Researcher: The target is a TetR/AcrR family transcriptional regulator C-terminal domain-containing protein from Streptomyces.

Target sequence: MLSVARALRRRLRDHPHLVALVHERGLTDRMFLPAQRVLAREAHAAGLRGERAAEFVRAVQFQVVGHVLVERNRERAPAQHPAQEELRDAVSAGDDPALARALARPVDTERLFTTAVGALVRALLAPREEHPGADGRPGSR

Starting minibinder sequence: MSKKEKEKKKRIKKRLKKLEKEAEKVKKEGNKELEKMVKEFIKALKNGASVDELSLIFVKILSYVIFNPLPHNDVLALPYKIIKELLED

Modeller: Every structure and every effect on binding here is a computed prediction rather than a measurement.

Researcher: Does S63A improve binding to the target?

Modeller: No, it's predicted to be roughly neutral. Ser63, in the binder's third helix, rests against target Met31 and hydrogen-bonds to its backbone. Alanine gives up that bond but still touches Met31 and adds target Pro34. The hydroxyl seems dispensable, perhaps because the nonpolar contact compensates. The starting sequence remains the working design.

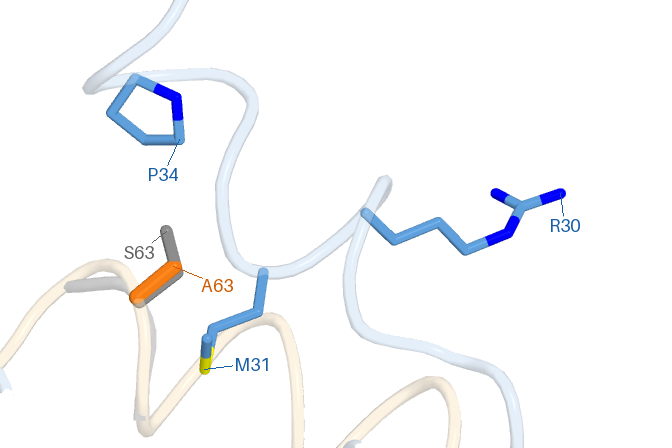
S63A is shown near target Arg30, Met31 and Pro34, with the old side chain gray, the new one orange and target residues blue. Here and below, any dashes link polar atoms that lie close in one sampled model; some don't hold up in repeat predictions, and the text doesn't count them.

Researcher: What happens to binding when the binder carries L62D?

Modeller: It's predicted to deteriorate. Binder Leu62, also in helix 3, nestles against target His15, Leu18 and Met31. With aspartate, the complex can't be modelled reliably. A short, charged side chain would plausibly pay to shed its water in these largely oily surroundings, so leucine stays.

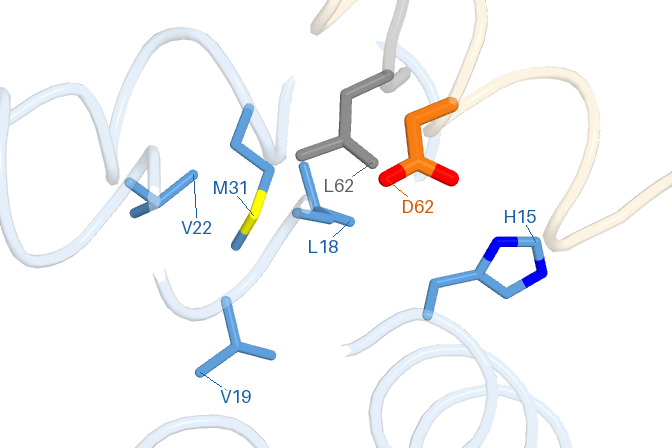
L62D is shown with target His15, Leu18, Val19, Val22 and Met31.

Researcher: With S63G, would the binder hold the target more firmly?

Modeller: No, less firmly, by prediction, and its placement becomes uncertain. Glycine removes the side chain that meets target Met31. Alanine also lacks the hydrogen bond and is tolerated, so the cost in this sequence may come from lost packing or a more flexible helix. The working design keeps serine.

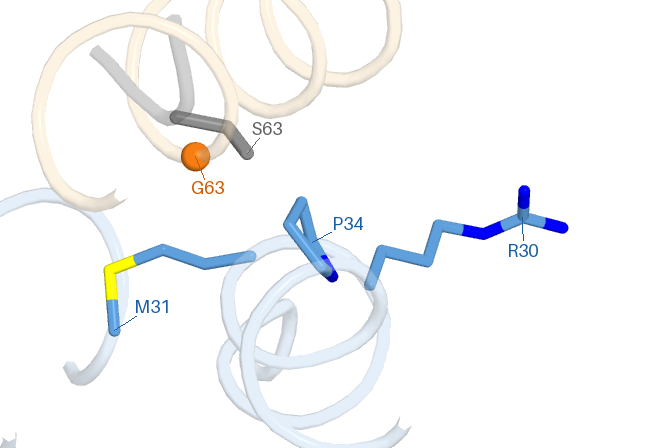
S63G is shown with target Arg30, Met31 and Pro34.

Researcher: Do V59I and I83N together weaken binding?

Modeller: Yes, they're expected to. Binder Val59 in helix 3 lies among target Val22, Leu27, Arg30 and Met31, while binder Ile83 in helix 4 touches target Leu21. The mutant has no dependable bound structure. Isoleucine might crowd the first site, or polar asparagine might suit the second poorly, but the pair can't tell us which. Neither is kept.

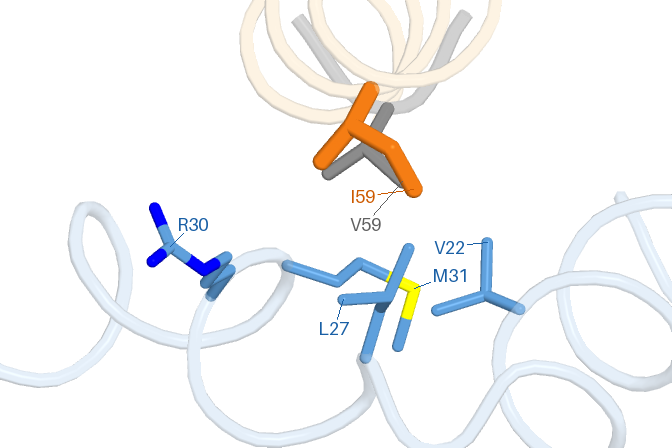
V59I is shown with target Val22, Leu27, Arg30 and Met31.

Researcher: Does the mutant with L62K and L76I bind more tightly than the working design?

Modeller: No, predicted binding is weaker, and the docking is again uncertain. The binder's Leu62 and Leu76, the latter in helix 4, both contact target His15 and Leu18. Lysine brings charge to that patch, and isoleucine branches closer to the backbone. Trouble with charge would fit the aspartate result at 62, though either change could be responsible. Both leucines stay.

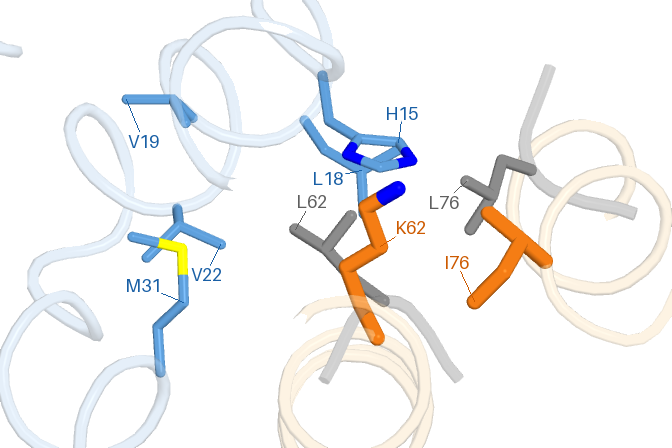
L62K and L76I are shown with target His15, Leu18, Val19, Val22 and Met31.

Researcher: Does S55E strengthen binding?

Modeller: No, computed binding stays about the same. Binder Ser55 in helix 3 only grazes target Arg25 and Leu27, whereas glutamate lies along Arg25 and forms a salt bridge with it. Elsewhere, binder Ile66 gains contacts while Phe58, Leu76 and Tyr80 lose some. The bridge may add little because binder Asp52 already pairs with that arginine. The change isn't adopted.

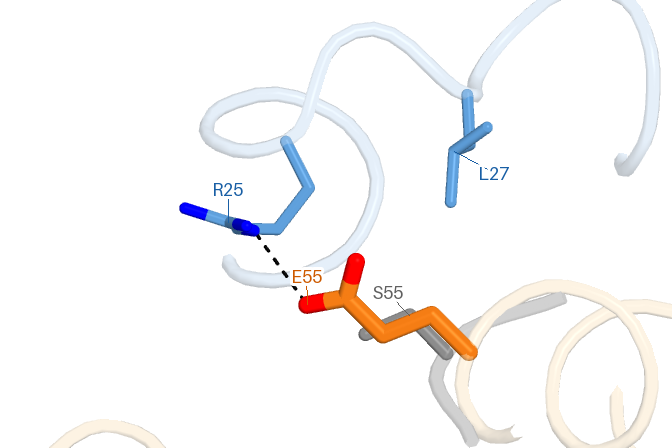
S55E is shown with target Arg25 and Leu27.

Researcher: Does V59A improve binding?

Modeller: Yes, the predicted gain is large. Alanine keeps valine's contacts with target Val22 and Leu27 but lets go of Arg30 and Met31, and binder Ser55 now settles against target Arg25. Contacts alone hardly explain so large a gain. My inference is that valine is too bulky here and a methyl group lets the helix seat better. This becomes the working design.

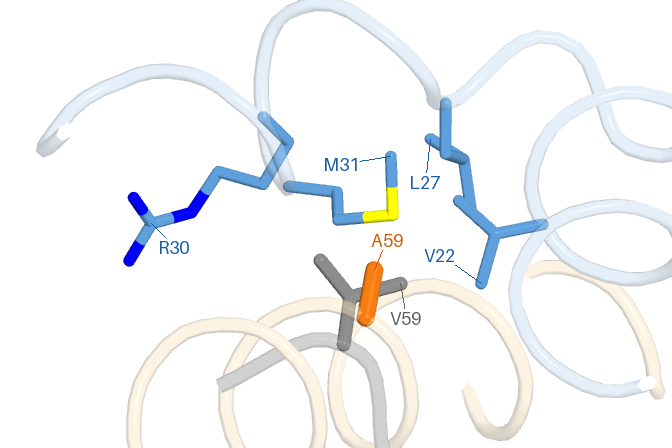
V59A is shown with target Val22, Leu27, Arg30 and Met31.

Researcher: What happens to binding with F67V?

Modeller: It deteriorates in the prediction. Binder Phe67, far along helix 3, spans target Leu8, Pro34 and Ala35. Valine keeps Pro34 and Ala35 but no longer reaches Leu8. Binder Ser63 also picks up Pro34 while losing its hydrogen bond to target Met31. Those losses may be what hurts in this setting, and the working design keeps phenylalanine.

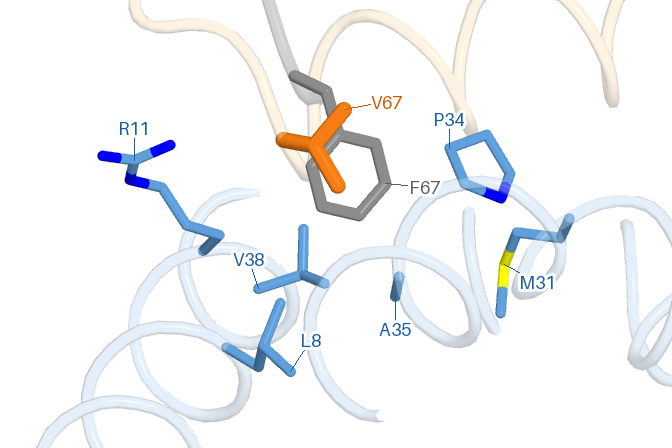
F67V is shown with target Leu8, Arg11, Met31, Pro34, Ala35 and Val38.

Researcher: With F67E and I83T, would the binder hold on more firmly?

Modeller: No, it's predicted to hold far less firmly, with no trustworthy bound arrangement. Glutamate replaces the ring facing target Leu8, Pro34 and Ala35 with a charge, and threonine offers target Leu21 a smaller, more polar partner. Both plausibly spoil hydrophobic packing, but their shares can't be separated. Both are dropped.

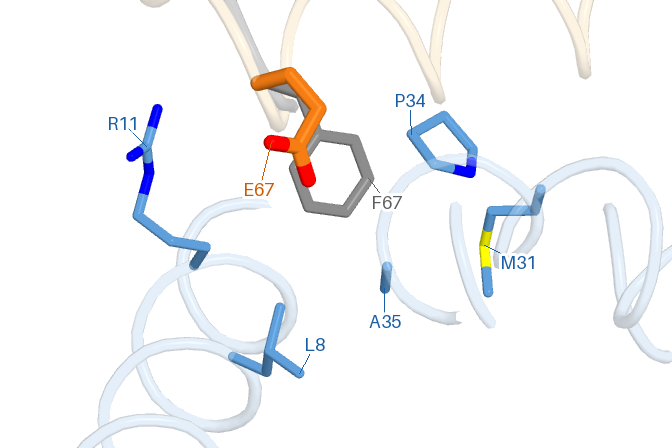
F67E is shown with target Leu8, Arg11, Met31, Pro34 and Ala35.

Researcher: Does F58L weaken binding?

Modeller: No, modelled binding looks unaffected. In the working design, Phe58 on helix 3 covers target Leu18, Leu21 and Val22. Leucine retains only Leu18, and a few contacts shift elsewhere. Apparently a smaller nonpolar side chain can serve here, but with nothing gained, phenylalanine stays.

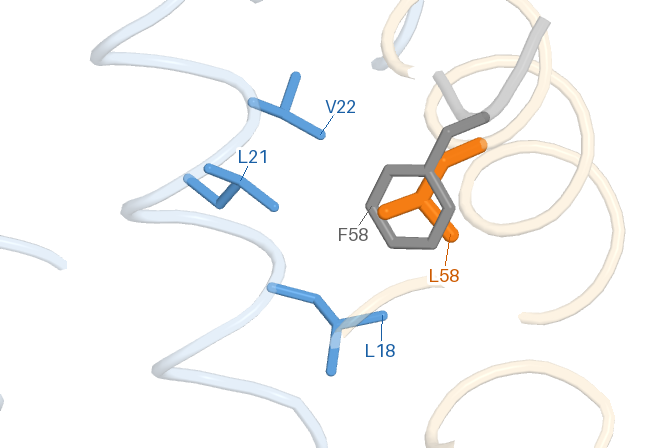
F58L is shown with target Leu18, Leu21 and Val22.

Researcher: Does the I66F mutant bind more tightly than the working design?

Modeller: No, predicted binding is much weaker. Binder Ile66 in helix 3 fits against target Leu12 and Met31, and its backbone hydrogen-bonds to target Arg11. Phenylalanine preserves that bond and the Leu12 contact, but trades Met31 for packing against Arg11. Both side chains are hydrophobic, so I suspect shape: the flat ring may not fit where isoleucine does. Ile66 is retained.

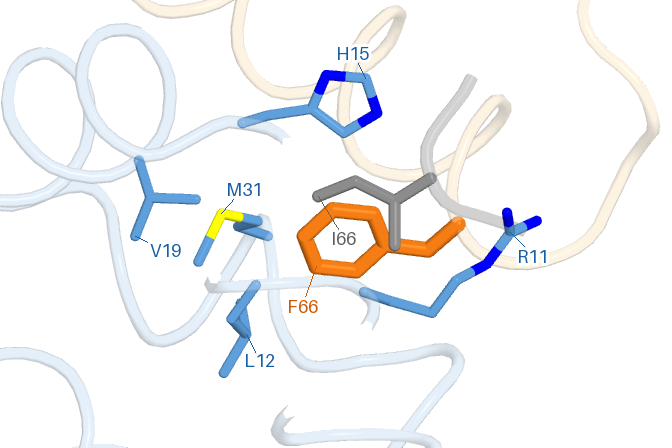
I66F is shown with target Arg11, Leu12, His15, Val19 and Met31.

Researcher: Does L87K strengthen binding?

Modeller: No, it's expected to get far weaker, and the binder has no clear placement. Binder Leu87, near the end of helix 4, leans on target Arg25. An arginine's hydrocarbon stem can make a good partner for leucine, whereas lysine would put one positive charge beside another. That repulsion is a likely cause, and leucine stays.

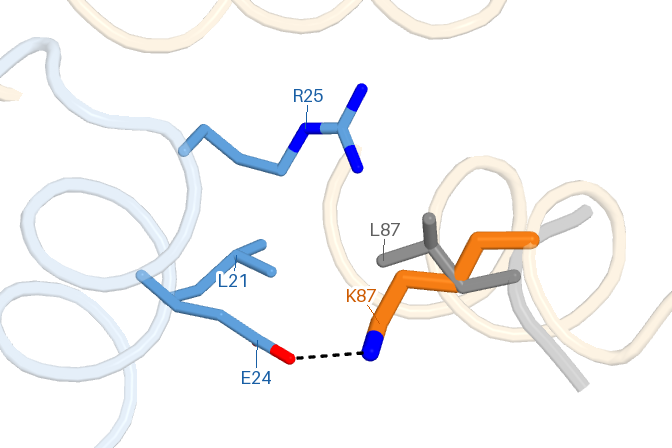
L87K is shown with target Leu21, Glu24 and Arg25.

Researcher: Does A77E improve binding?

Modeller: Yes, it's predicted to. Binder Ala77 in helix 4 has no lasting contact with the target, but the longer glutamate reaches target His17 and hydrogen-bonds to it. This probably helps by adding a polar interaction without sacrificing existing packing. The working design now carries V59A and A77E.

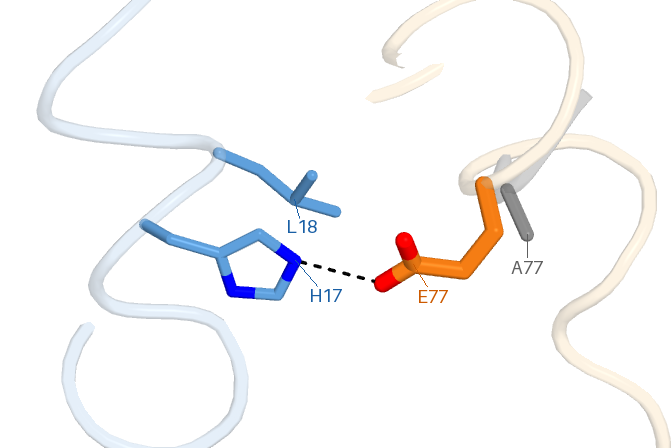
A77E is shown with target His17 and Leu18.

Researcher: What happens to binding with E5K?

Modeller: Computed binding stays level. Position 5 is in the binder's first helix, where neither glutamate nor lysine makes steady contact with the target. The charge reversal is presumably too remote to matter, and it isn't carried forward.

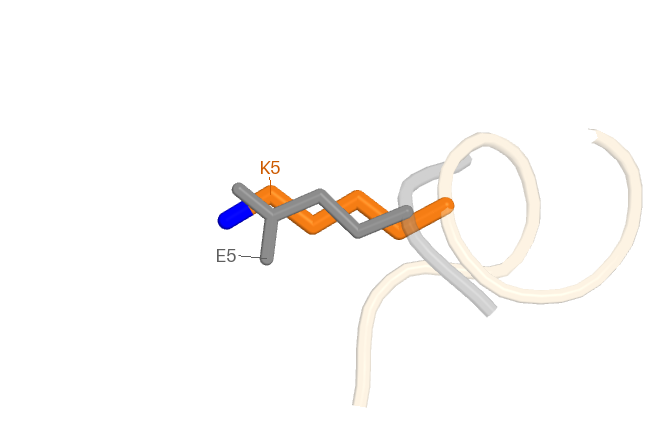
E5K is shown, with no target residue close enough to be drawn.

Researcher: With S63G and F67V together, would the binder hold on more firmly?

Modeller: Yes, more firmly, according to the prediction. Gly63 loses serine's hydrogen bond and only brushes target Met31 and Pro34. Val67 gives up target Leu8, keeps Pro34 and Ala35, and adds Val38. Binder Ala59 now meets target Met31 and binder Pro69, in a loop, meets target Arg11, although binder Ser55 loses a hydrogen bond to target Arg25. Both changes join the working design.

Each scores worse alone, albeit in an earlier working design. Shrinking side chains a helical turn apart may let that stretch settle against the target in a way neither permits singly, though the other accumulated changes could also matter.

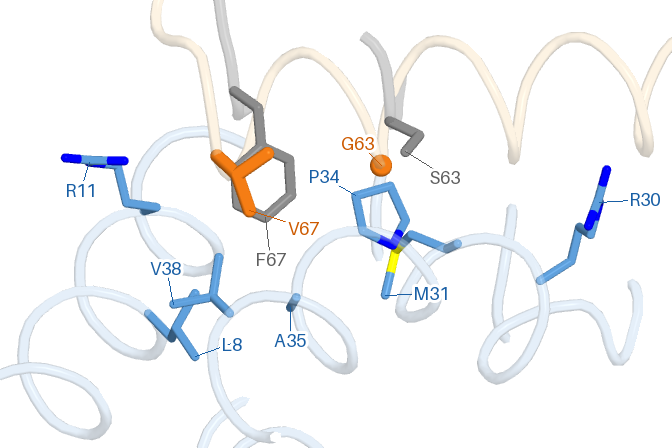
S63G and F67V are shown with target Leu8, Arg11, Arg30, Met31, Pro34, Ala35 and Val38.

Researcher: Does F58Y weaken binding?

Modeller: Yes, in the prediction it does. Tyrosine keeps target Val22 but loses phenylalanine's contacts with Leu18 and Leu21. Target His15 also loses binder Leu62 and gains binder Leu76. Since leucine is tolerated at 58 while holding Leu18, the added hydroxyl may be displacing the ring from that nonpolar spot. Phe58 stays.

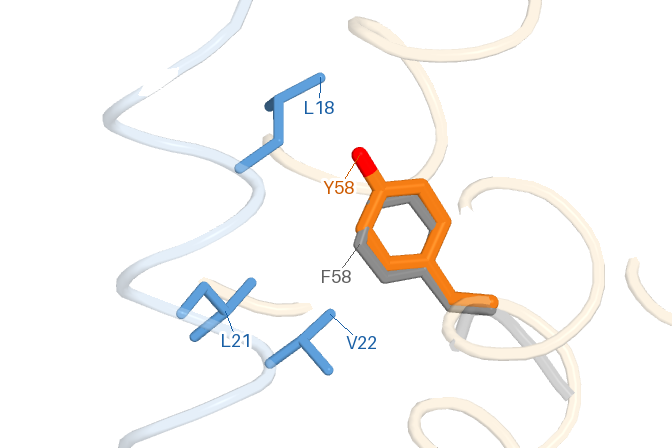
F58Y is shown with target Leu18, Leu21 and Val22.

Researcher: Which design comes out best overall?

Modeller: The one carrying V59A, S63G, F67V and A77E. Its interface is modelled with confidence, and it's predicted to bind far better than the start.

Final sequence: MSKKEKEKKKRIKKRLKKLEKEAEKVKKEGNKELEKMVKEFIKALKNGASVDELSLIFAKILGYVIVNPLPHNDVLELPYKIIKELLED

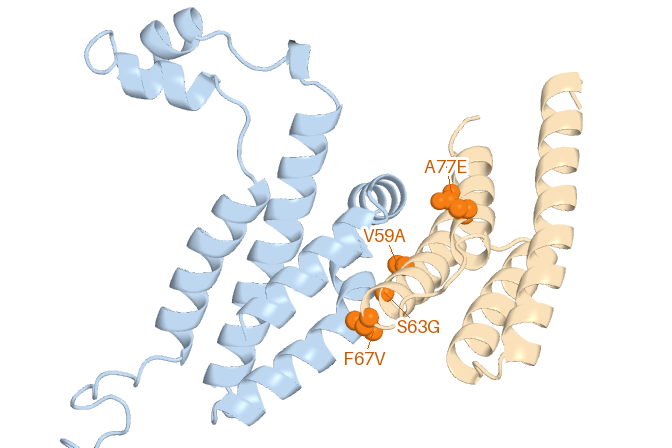
The final complex is shown with the target pale blue, the binder pale orange and the side chains that differ from the start as orange spheres.

Researcher: So what does this target want from a binder?

Modeller: The predictions favor a closely fitted, mostly nonpolar face on helices 3 and 4. Binder Phe58, Leu62 and Ile66 cover the target surface around Leu12, Leu18, Val22 and Met31, with leucine an acceptable alternative at 58. Binder Leu76, Tyr80 and Ile83 extend the packing over target Leu18 and Leu21, though none is varied alone.

Small side chains are favored in places: alanine at binder position 59, and glycine at 63 with valine at 67, taken as a pair. Polar groups suit polar partners, with binder Glu77 reaching target His17 and binder Asp52 pairing with target Arg25, against which binder Leu87 also rests.

The predictions argue against charge at 62 and probably at 67, tyrosine at 58, phenylalanine at 66, and lysine at 87 beside the target's arginine.